# Nanobody variants against glutathione transferase GstA

Our target is glutathione transferase GstA from Pseudomonadota.

Target sequence: MKLYYSAGSCGLASQIALREAGQRFDLVAVDFRTKTTSEGDYLQVTPKGFVPALKLDDGDVITEGAVILQWIADRDPDAGLLPPFGTRQRYEALEWLNFVATDLHKNFAVMFSPVLDADSKARFAEKNLIGKFQYVDRHLSTRDYVLGGKFCVADGYLYNVLCWPGRVNLDATGYASIRNFMARMEQRPSVRASLKAEGLLS

Starting nanobody, numbered sequentially along the chain: QLQLVESGGGLVQAGGSLRLSCTASGSTSLMGWFRQGPGKEREFVASITWLTGWTYYADSVKGRFTISRDNAKNTLYLQMNSLKSEDTAVYYCAAVPLGEPPDKFPHWGKGTRVTVSS

Folding the sequences together gives this model.
């Protein structure tokens, strides 16, 4: 399989999930400015032009980070990366994936925008992100991972997005449970290997 | 064996600034500063996740102290500004070694003394 990614972006979550599952994959870096890879035109892989994209061994391509994470988890259910299909716990995991994708990830996308000034970004973050950090921090105050004591792919996505506050000058200094979660995630070999593979570790 | 060596303590006047350093001999996932004032229990000051730099501060120091790290030098810092006599303490560097649960700090330096004169 091939994972198309850009360093420091949302592809980190998919890489973490692939390594947690012990699945074989190659990384293909995408230059977002030119929409190119070492293999050529990225729009030939996906016309959406976004990362991540997972190209399967049969040539099919899955896009949307939250969907890719479910595919990776469901390909090897014995890895335990999501609750079983059809269970209540599965829908709790899907709720978290959707929350991370929309309420965190897409709100952060606004913070990276080159067309907004710093004052507008600060007001946006106060209205749309700070309450979400408070919610996540409270939820993690009694849990090691979003579903409880066991890692799932939603934790990898949450970790990925929570790497971003410092890059957009967002003050996140009041969230002790998030801090502990970030440190716990960074103990995982999958996380360290993924950061290294993206050139985010020396 | 993870070793933590603090430096930068000293005597400083109230309202002044001081920068503490702590060098770690091995890999960590979380590092922090604690302090113990005269006749007081040891208390949390600040912490930072090693890879991503996620910070947390005690209310008593928020806005005055800044925790940071230099991953290349394996060194933790505490920039202390607007110092008060209440900040007089022995400051301890603490760490969670890589591979250990981050819910408690199992490893500590010997401390560096900070005295704030009026």
């Amino acid at each position: 399989m091939k994972l198309y990614y850009s360093a420091g972006s949302c592809g980190l979550a998919s890489q973490i999930a692939l390594r947690e599952a012990g699945q074989r994959f190659d990384l293909v870096a995408v230059d977002f400015r030119t929409k190119t890879t070492s293999e050529g035109d990225y729009l030939q892989v996906t016309p959406k032009g976004f990362v991540p994209a997972l190209k399967l061994d049969d040539g099919d391509v899955i896009t949307e980070g939250a969907v890719i994470l479910q595919w990776i988890a469901d390909r090897d259910p014995d890895a335990g990366l999501l609750p079983p299909f059809g269970t209540r716990q599965r829908y709790e995991a899907l709720e978290w994936l959707n929350f991370v994708a929309t309420d965190l990830h897409k709100n952060f996308a606004v913070m990276f925008s080159p067309v907004l000034d710093a004052d507008s970004k600060a007001r946006f973050a106060e209205k749309n992100l700070i309450g979400k950090f408070q919610y996540v921090d409270r939820h993690l105050s009694t849990r090691d991972y979003v579903l409880g004591g066991k890692f799932c792919v939603a934790d990898g996505y949450l970790y990925n997005v929570l790497c971003w506050p410092g890059r957009v000058n967002l003050d996140a200094t009041g969230y002790a449970s998030i801090r502990n979660f970030m440190a716990r995630m960074e103990q995982r070999p999958s996380v360290r290997a993924s950061l290294k593979a993206e050139g985010l570790l020396s | 064996q993870l070793q933590l060596v603090e430096s930068g303590g000293g005597l400083v006047q109230a309202g002044g600034s001081l920068r503490l350093s702590c060098t770690a001999s091995g890999s960590t996932s979380l590092m922090g500063w604690f302090r113990q004032g005269p006749g007081k229990e040891r208390e949390f000051v600040a912490s930072i996740t090693w890879l991503t730099g996620w910070t947390y501060y005690a209310d008593s120091v928020k806005g005055r102290f800044t925790i940071s790290r230099d991953n290349a030098k394996n060194t933790l810092y505490l920039q202390m500004n607007s110092l008060k006599s209440e900040d007089t303490a022995v400051y301890y560097c603490a760490a969670v070694p890589l591979g250990e649960p981050p819910d408690k700090f199992p490893h500590w330096g010997k401390g560096t003394r900070v005295t704030v004169s009026s």

Every structure and effect we discuss is a prediction, and none comes from measurement.

## 1. L51→G/W54→M

When introduced into this binder, L51→G/W54→M is predicted to impair binding to the target. Glycine removes the leucine side chain, and methionine replaces a broad aromatic ring with a flexible chain. Losing nonpolar surface may be the cost, but neither the start nor the variant can be placed reliably on GstA. We keep the start.

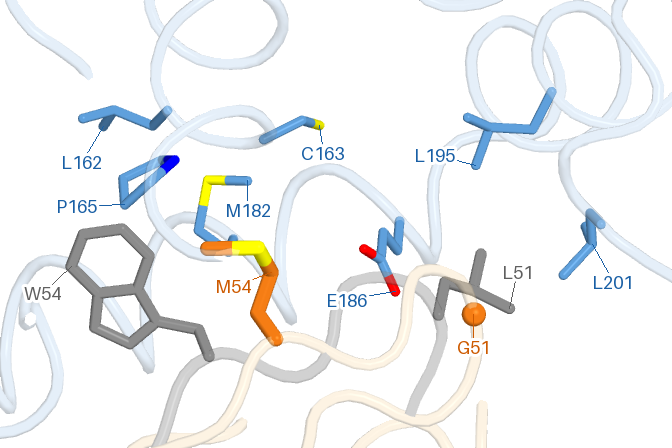
L51→G/W54→M near target L162, M182, E186 and L201, with old side chains gray, new ones orange and target residues blue. These views use one predicted model apiece and draw its polar contacts as dashes; some don't hold up in repeat predictions, and the text doesn't count them.

## 2. L51→Y/T52→L

In terms of predicted binding, L51→Y/T52→L makes the binder inferior to the start. Both side chains grow, and position 52 gives up a hydroxyl that could form hydrogen bonds. With the placement still uncertain, we cannot tell whether size or polarity matters here.

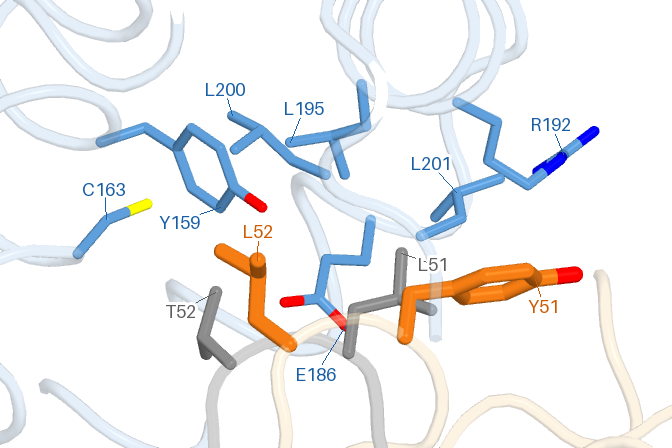
L51→Y/T52→L, shown with target Y159, C163, E186 and L201.

## 3. W50→N

Carrying W50→N, the binder is expected to bind worse than the start. A large aromatic residue becomes a small polar amide. The tryptophan might support the binder's own loop, though we have no dependable contacts to explain the result.

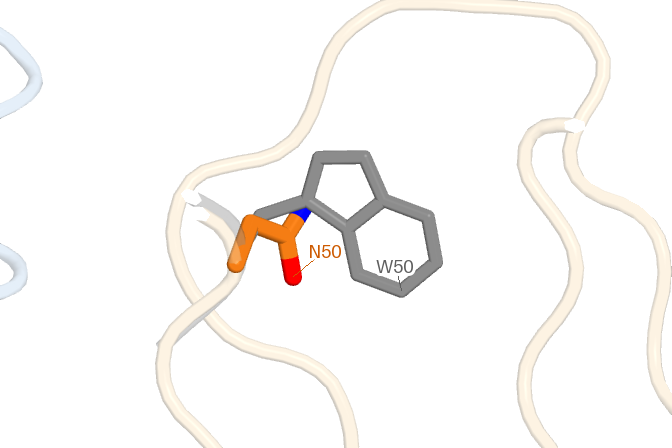
W50→N, with no target residue close enough to be drawn.

## 4. Y56→R

Variant Y56→R shows a computed loss in affinity relative to the start. We trade an aromatic ring for a flexible, positively charged side chain. Neither version settles into a clear binding position, so the cause stays open.

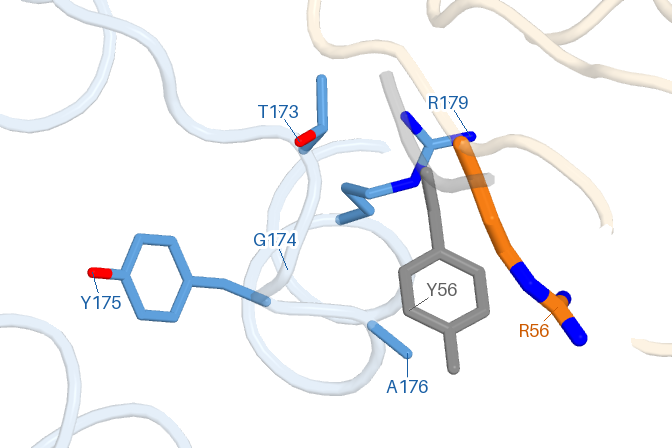
Y56→R beside target T173, G174, A176 and R179.

## 5. Y56→K/G99→P/P102→L

Judged against the start, the Y56→K/G99→P/P102→L variant's modelled hold on the target is looser. Position 56 again takes a positive charge, while adding one proline and removing another alters how the binder's long third loop can bend. We cannot separate these effects, and there is no trustworthy complex to inspect.

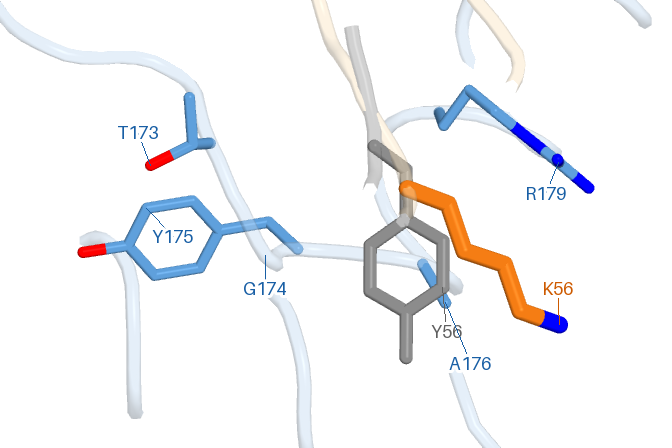
Y56→K with target G174, Y175, A176 and R179.

## 6. W50→K/P101→H

With W50→K/P101→H, the predicted association with the target seems to deteriorate. Lysine puts a charge where an aromatic ring sits, and histidine relaxes the backbone constraint of proline. Either could unsettle a loop, but the docking is too uncertain to say.

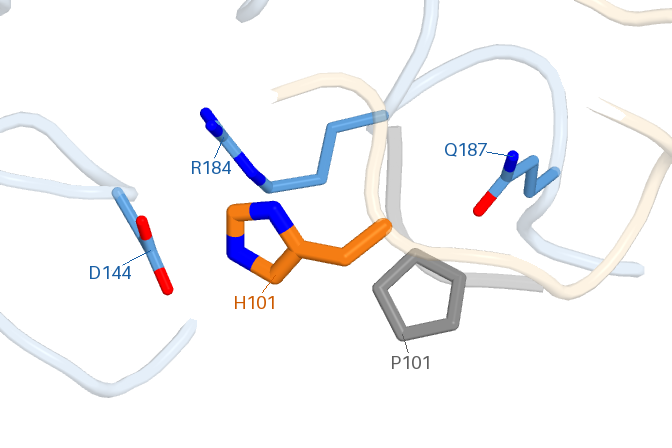
P101→H near target D144, R184 and Q187.

## 7. S29→G/L30→W/T52→I

Introducing S29→G/L30→W/T52→I impairs computed binding. These substitutions add flexibility at 29, add bulk at 30 and remove the hydroxyl at 52. Again we lack reliable contacts, and the start remains the best design so far.

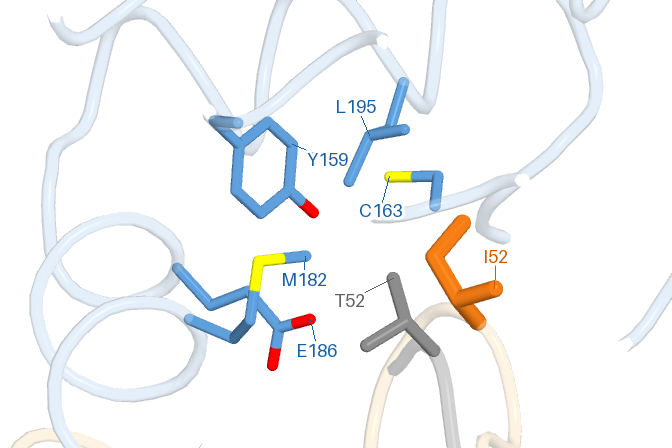
T52→I among target Y159, C163, M182 and E186.

## 8. G99→D/E100→D/P102→V

For predicted binding, G99→D/E100→D/P102→V makes the binder far superior to the start. We go from an uncertain placement to a defined interface. Binder V102 rests against N180, A183 and R184 on a target helix. Binder D100 makes a backbone hydrogen bond to target Q187, which binder D99 only grazes.

Valine plausibly suits the small alanine and the carbon portions of its neighbors, and exchanging glycine and proline may reshape the loop. Because the substitutions arrive together, none gets individual credit. We carry all three forward.

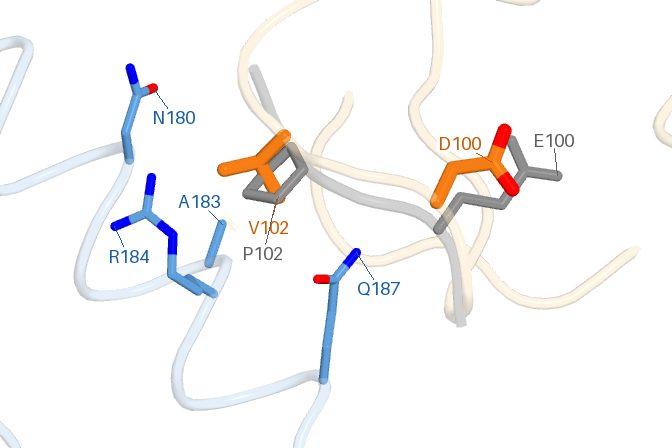
E100→D/P102→V with target N180, A183, R184 and Q187.

## 9. L98→R/V102→N

Carrying L98→R/V102→N, the binder is predicted to bind far worse than the best design so far. Beforehand, binder L98 lies against target R192 and makes a backbone hydrogen bond to target Q187, while binder V102 covers the patch around target A183. Afterward, the complex is no longer well defined. An arginine near R192 could be repelled, and asparagine may replace valine's nonpolar packing poorly. We keep neither.

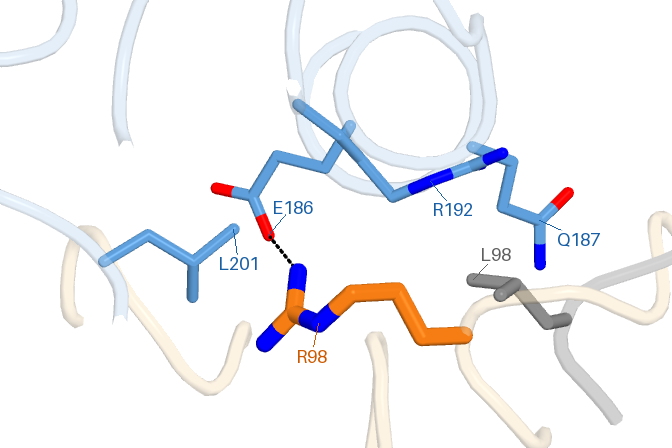
L98→R near target E186, Q187, R192 and L201.

## 10. S29→A

Variant S29→A brings a computed gain in affinity over the best design so far. The serine touches target Q187 and hydrogen-bonds to it. Alanine gives up that bond but packs against both A183 and Q187, suggesting that a methyl group suits this helix face.

Notice the changes farther away, too. Binder W54 now meets target F133, and binder T55 gains a hydrogen bond to target T173 and a backbone pairing with target G174. The binder may be seating itself a little differently. We keep A29.

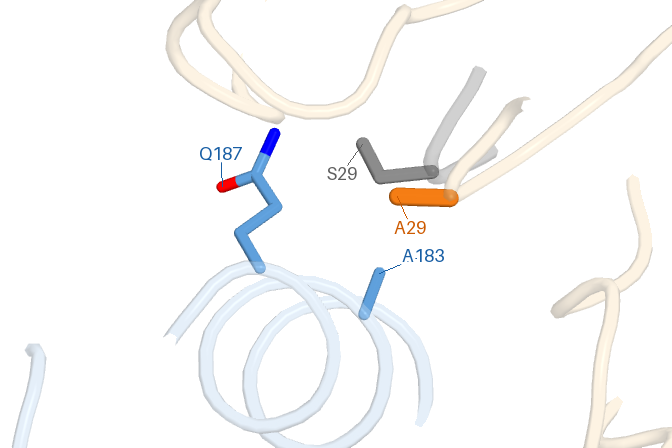
S29→A beside target A183 and Q187.

## 11. T52→P/T55→S/L98→Y

Against the best design so far, the T52→P/T55→S/L98→Y variant's modelled hold is far looser. Binder T52 normally packs against target C163 and M182 and hydrogen-bonds to E186. Binder T55 bonds to the target loop from A172 to G174, and binder L98 leans on target R192.

The variant has no reliable placement. Proline may distort its loop, or tyrosine may fit poorly at 98, but we cannot single out a cause, and we drop all three.

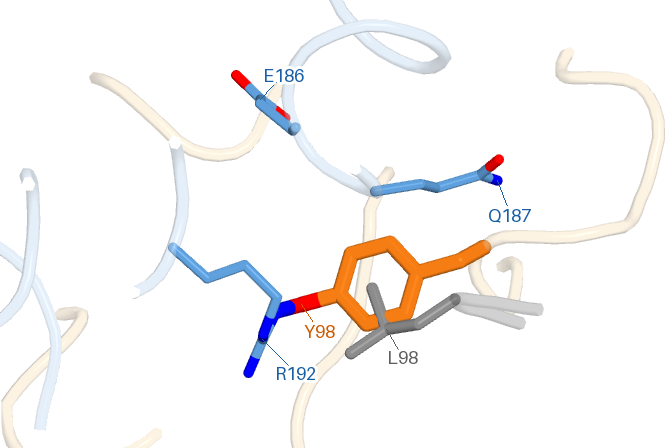
L98→Y with target E186, Q187 and R192.

## 12. S27→G/Y56→R

With S27→G/Y56→R, the predicted association seems to deteriorate sharply. Binder S27 only brushes target R192, whereas binder Y56 lies across target G174, A176 and R179. After the substitutions, the binding position becomes uncertain. Losing the ring and placing a positive charge near R179 is a plausible cause, consistent with step 4, although the glycine may contribute. We stay with the design from step 10.

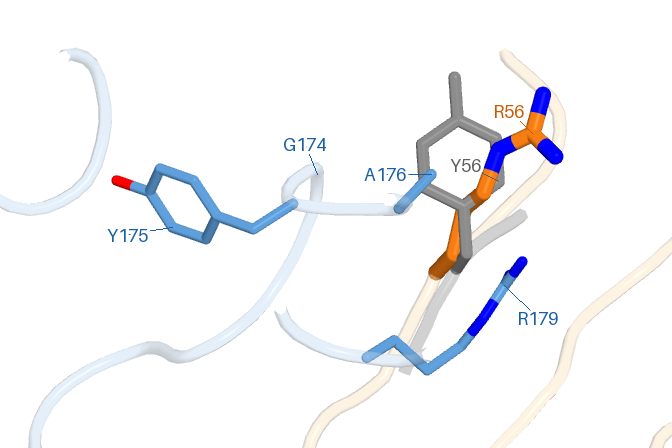
Y56→R alongside target G174, Y175, A176 and R179.

## 13. L51→H/L98→V

When introduced into this binder, L51→H/L98→V greatly impairs predicted binding. At binder position 51, histidine keeps leucine's contact with target E186 but exchanges L201 for L195 and L200. At 98, valine still touches target R192 and adds a backbone hydrogen bond to Q187.

Those contacts look harmless, but binder T52 loses its hydrogen bond to target E186. That may contribute without fully explaining so large a drop. We set the pair aside.

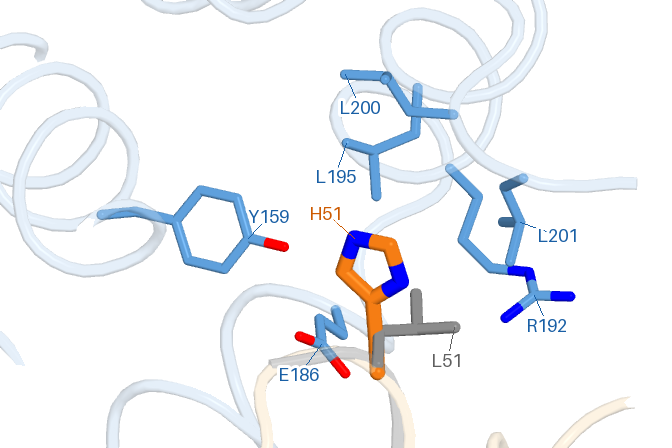
L51→H among target E186, L195, L200 and L201.

## 14. D99→L

In terms of computed binding, D99→L leaves the binder far inferior to the best design so far. The aspartate scarcely reaches target Q187, and leucine actually gains a backbone hydrogen bond there. Elsewhere, binder A29 loses target A183, and binder L51 shifts from target L201 to L195.

The local contacts do not explain this result. Perhaps aspartate suits an exposed position or supports the loop's shape. We retain D99.

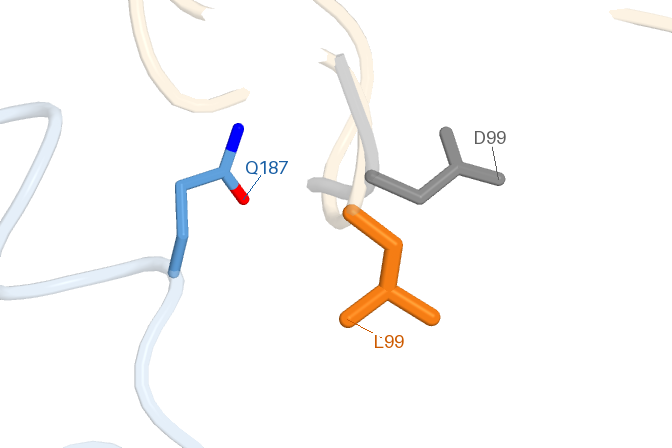
D99→L next to target Q187.

## 15. T52→V/D100→E

Carrying T52→V/D100→E, the binder is expected to bind much like the best design so far. Valine resembles threonine in shape but lacks its hydroxyl. It keeps target C163, trades M182 for packing against Y159 and E186, and bonds to E186 through its backbone. Glutamate at 100 preserves the backbone bond to target Q187.

Elsewhere, binder S47 and L51 gain contacts while A29 and W54 lose some, so the changes may cancel. We keep T52 and D100.

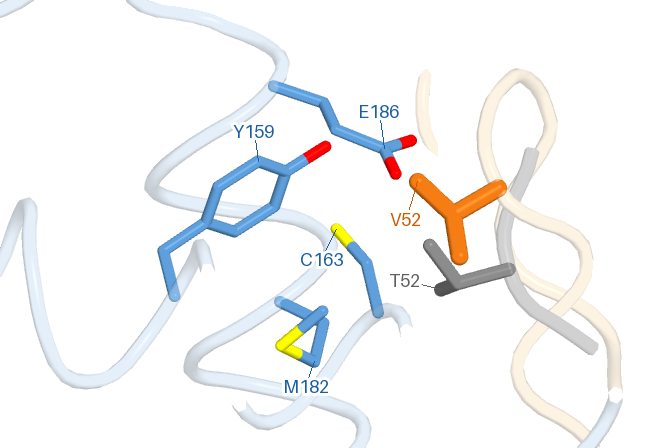
T52→V with target Y159, C163, M182 and E186.

## 16. T55→A/P97→G

Variant T55→A/P97→G gives a predicted gain in affinity over the best design so far. Alanine at 55 keeps the backbone pairing with target A172 but loses the bonds to T173 and G174. Glycine at 97 keeps proline's backbone bond to target Q187.

So we see an improvement despite lost hydrogen bonds, and the contacts alone do not explain it. Glycine might let its loop relax, or alanine might fit more easily against the target loop. We carry both forward.

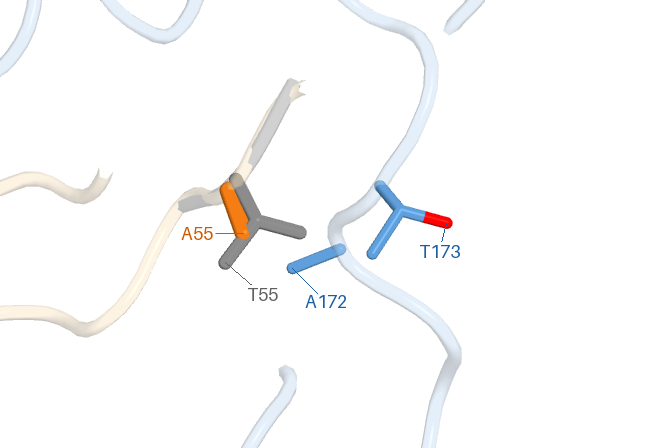
T55→A beside target A172 and T173.

## 17. L51→H

Judged against this updated design, the L51→H variant's modelled hold is neither appreciably firmer nor looser. Leucine contacts target E186 and L201. Histidine contacts E186, L195 and L200, adding a backbone hydrogen bond to E186 and a bond to the backbone of L200. Those bonds may just repay the cost of burying a polar ring.

Think back to step 13: suspicion now falls on L98→V or the combination, although the surrounding design has since changed. We keep L51.

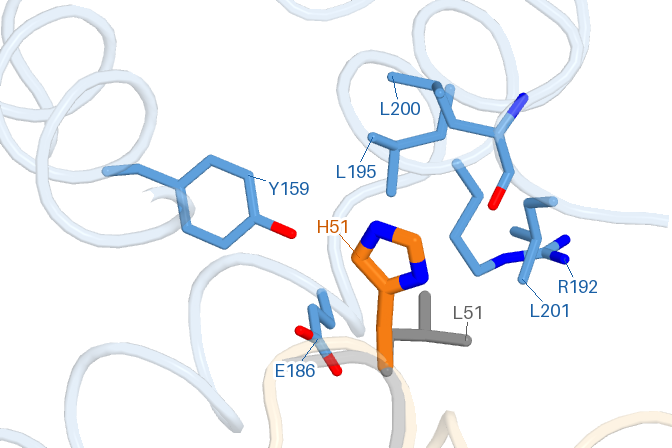
L51→H near target Y159, E186, L195 and L200.

## 18. S47→R

With S47→R, the computed association seems to deteriorate severely. The binder's small serine hydrogen-bonds to target R179, and with arginine there, no dependable complex emerges. Crowding and repulsion between two positive side chains are reasonable explanations. We retain S47.

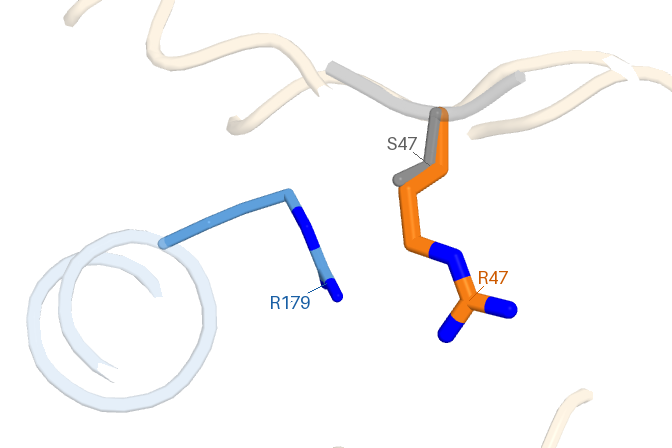
S47→R with target R179.

## What GstA wants from a binder

Our best design overall comes from step 16 and carries S29→A/T55→A/P97→G/G99→D/E100→D/P102→V. It is predicted to bind far better than the start, with a confidently modelled interface.

Final sequence: QLQLVESGGGLVQAGGSLRLSCTASGSTALMGWFRQGPGKEREFVASITWLTGWAYYADSVKGRFTISRDNAKNTLYLQMNSLKSEDTAVYYCAAVGLDDPVDKFPHWGKGTRVTVSS

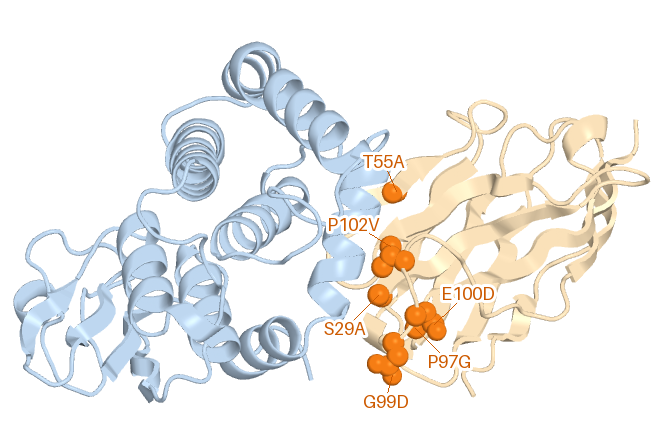
The whole final complex, with the target pale blue, the binder pale orange and side chains that differ from the start as orange spheres.

The predictions favor a binder that covers the target helix around R179 to Q187 and the loop just before it. Aromatic residues supply broad packing: binder W54 nestles among target L162, P165, Y175, I178 and M182, while binder Y56 covers target G174, A176 and R179. Compact nonpolar side chains, binder A29 and V102, meet target A183, and binder L98 lies against target R192.

Small polar residues supply hydrogen bonds, from binder S47 to target R179 and from binder T52 to target E186. The backbone contributes as well, linking binder A55 to target A172, and binder G97 and D100 to target Q187. The binder has some latitude, accepting histidine at 51, or valine at 52 together with glutamate at 100.

The predictions disfavor arginine at binder positions 47 and 56, both near target R179, and leucine in place of binder D99, despite that residue's slight contact. They also suggest keeping binder L98 and W54, though we see those replaced only alongside other substitutions.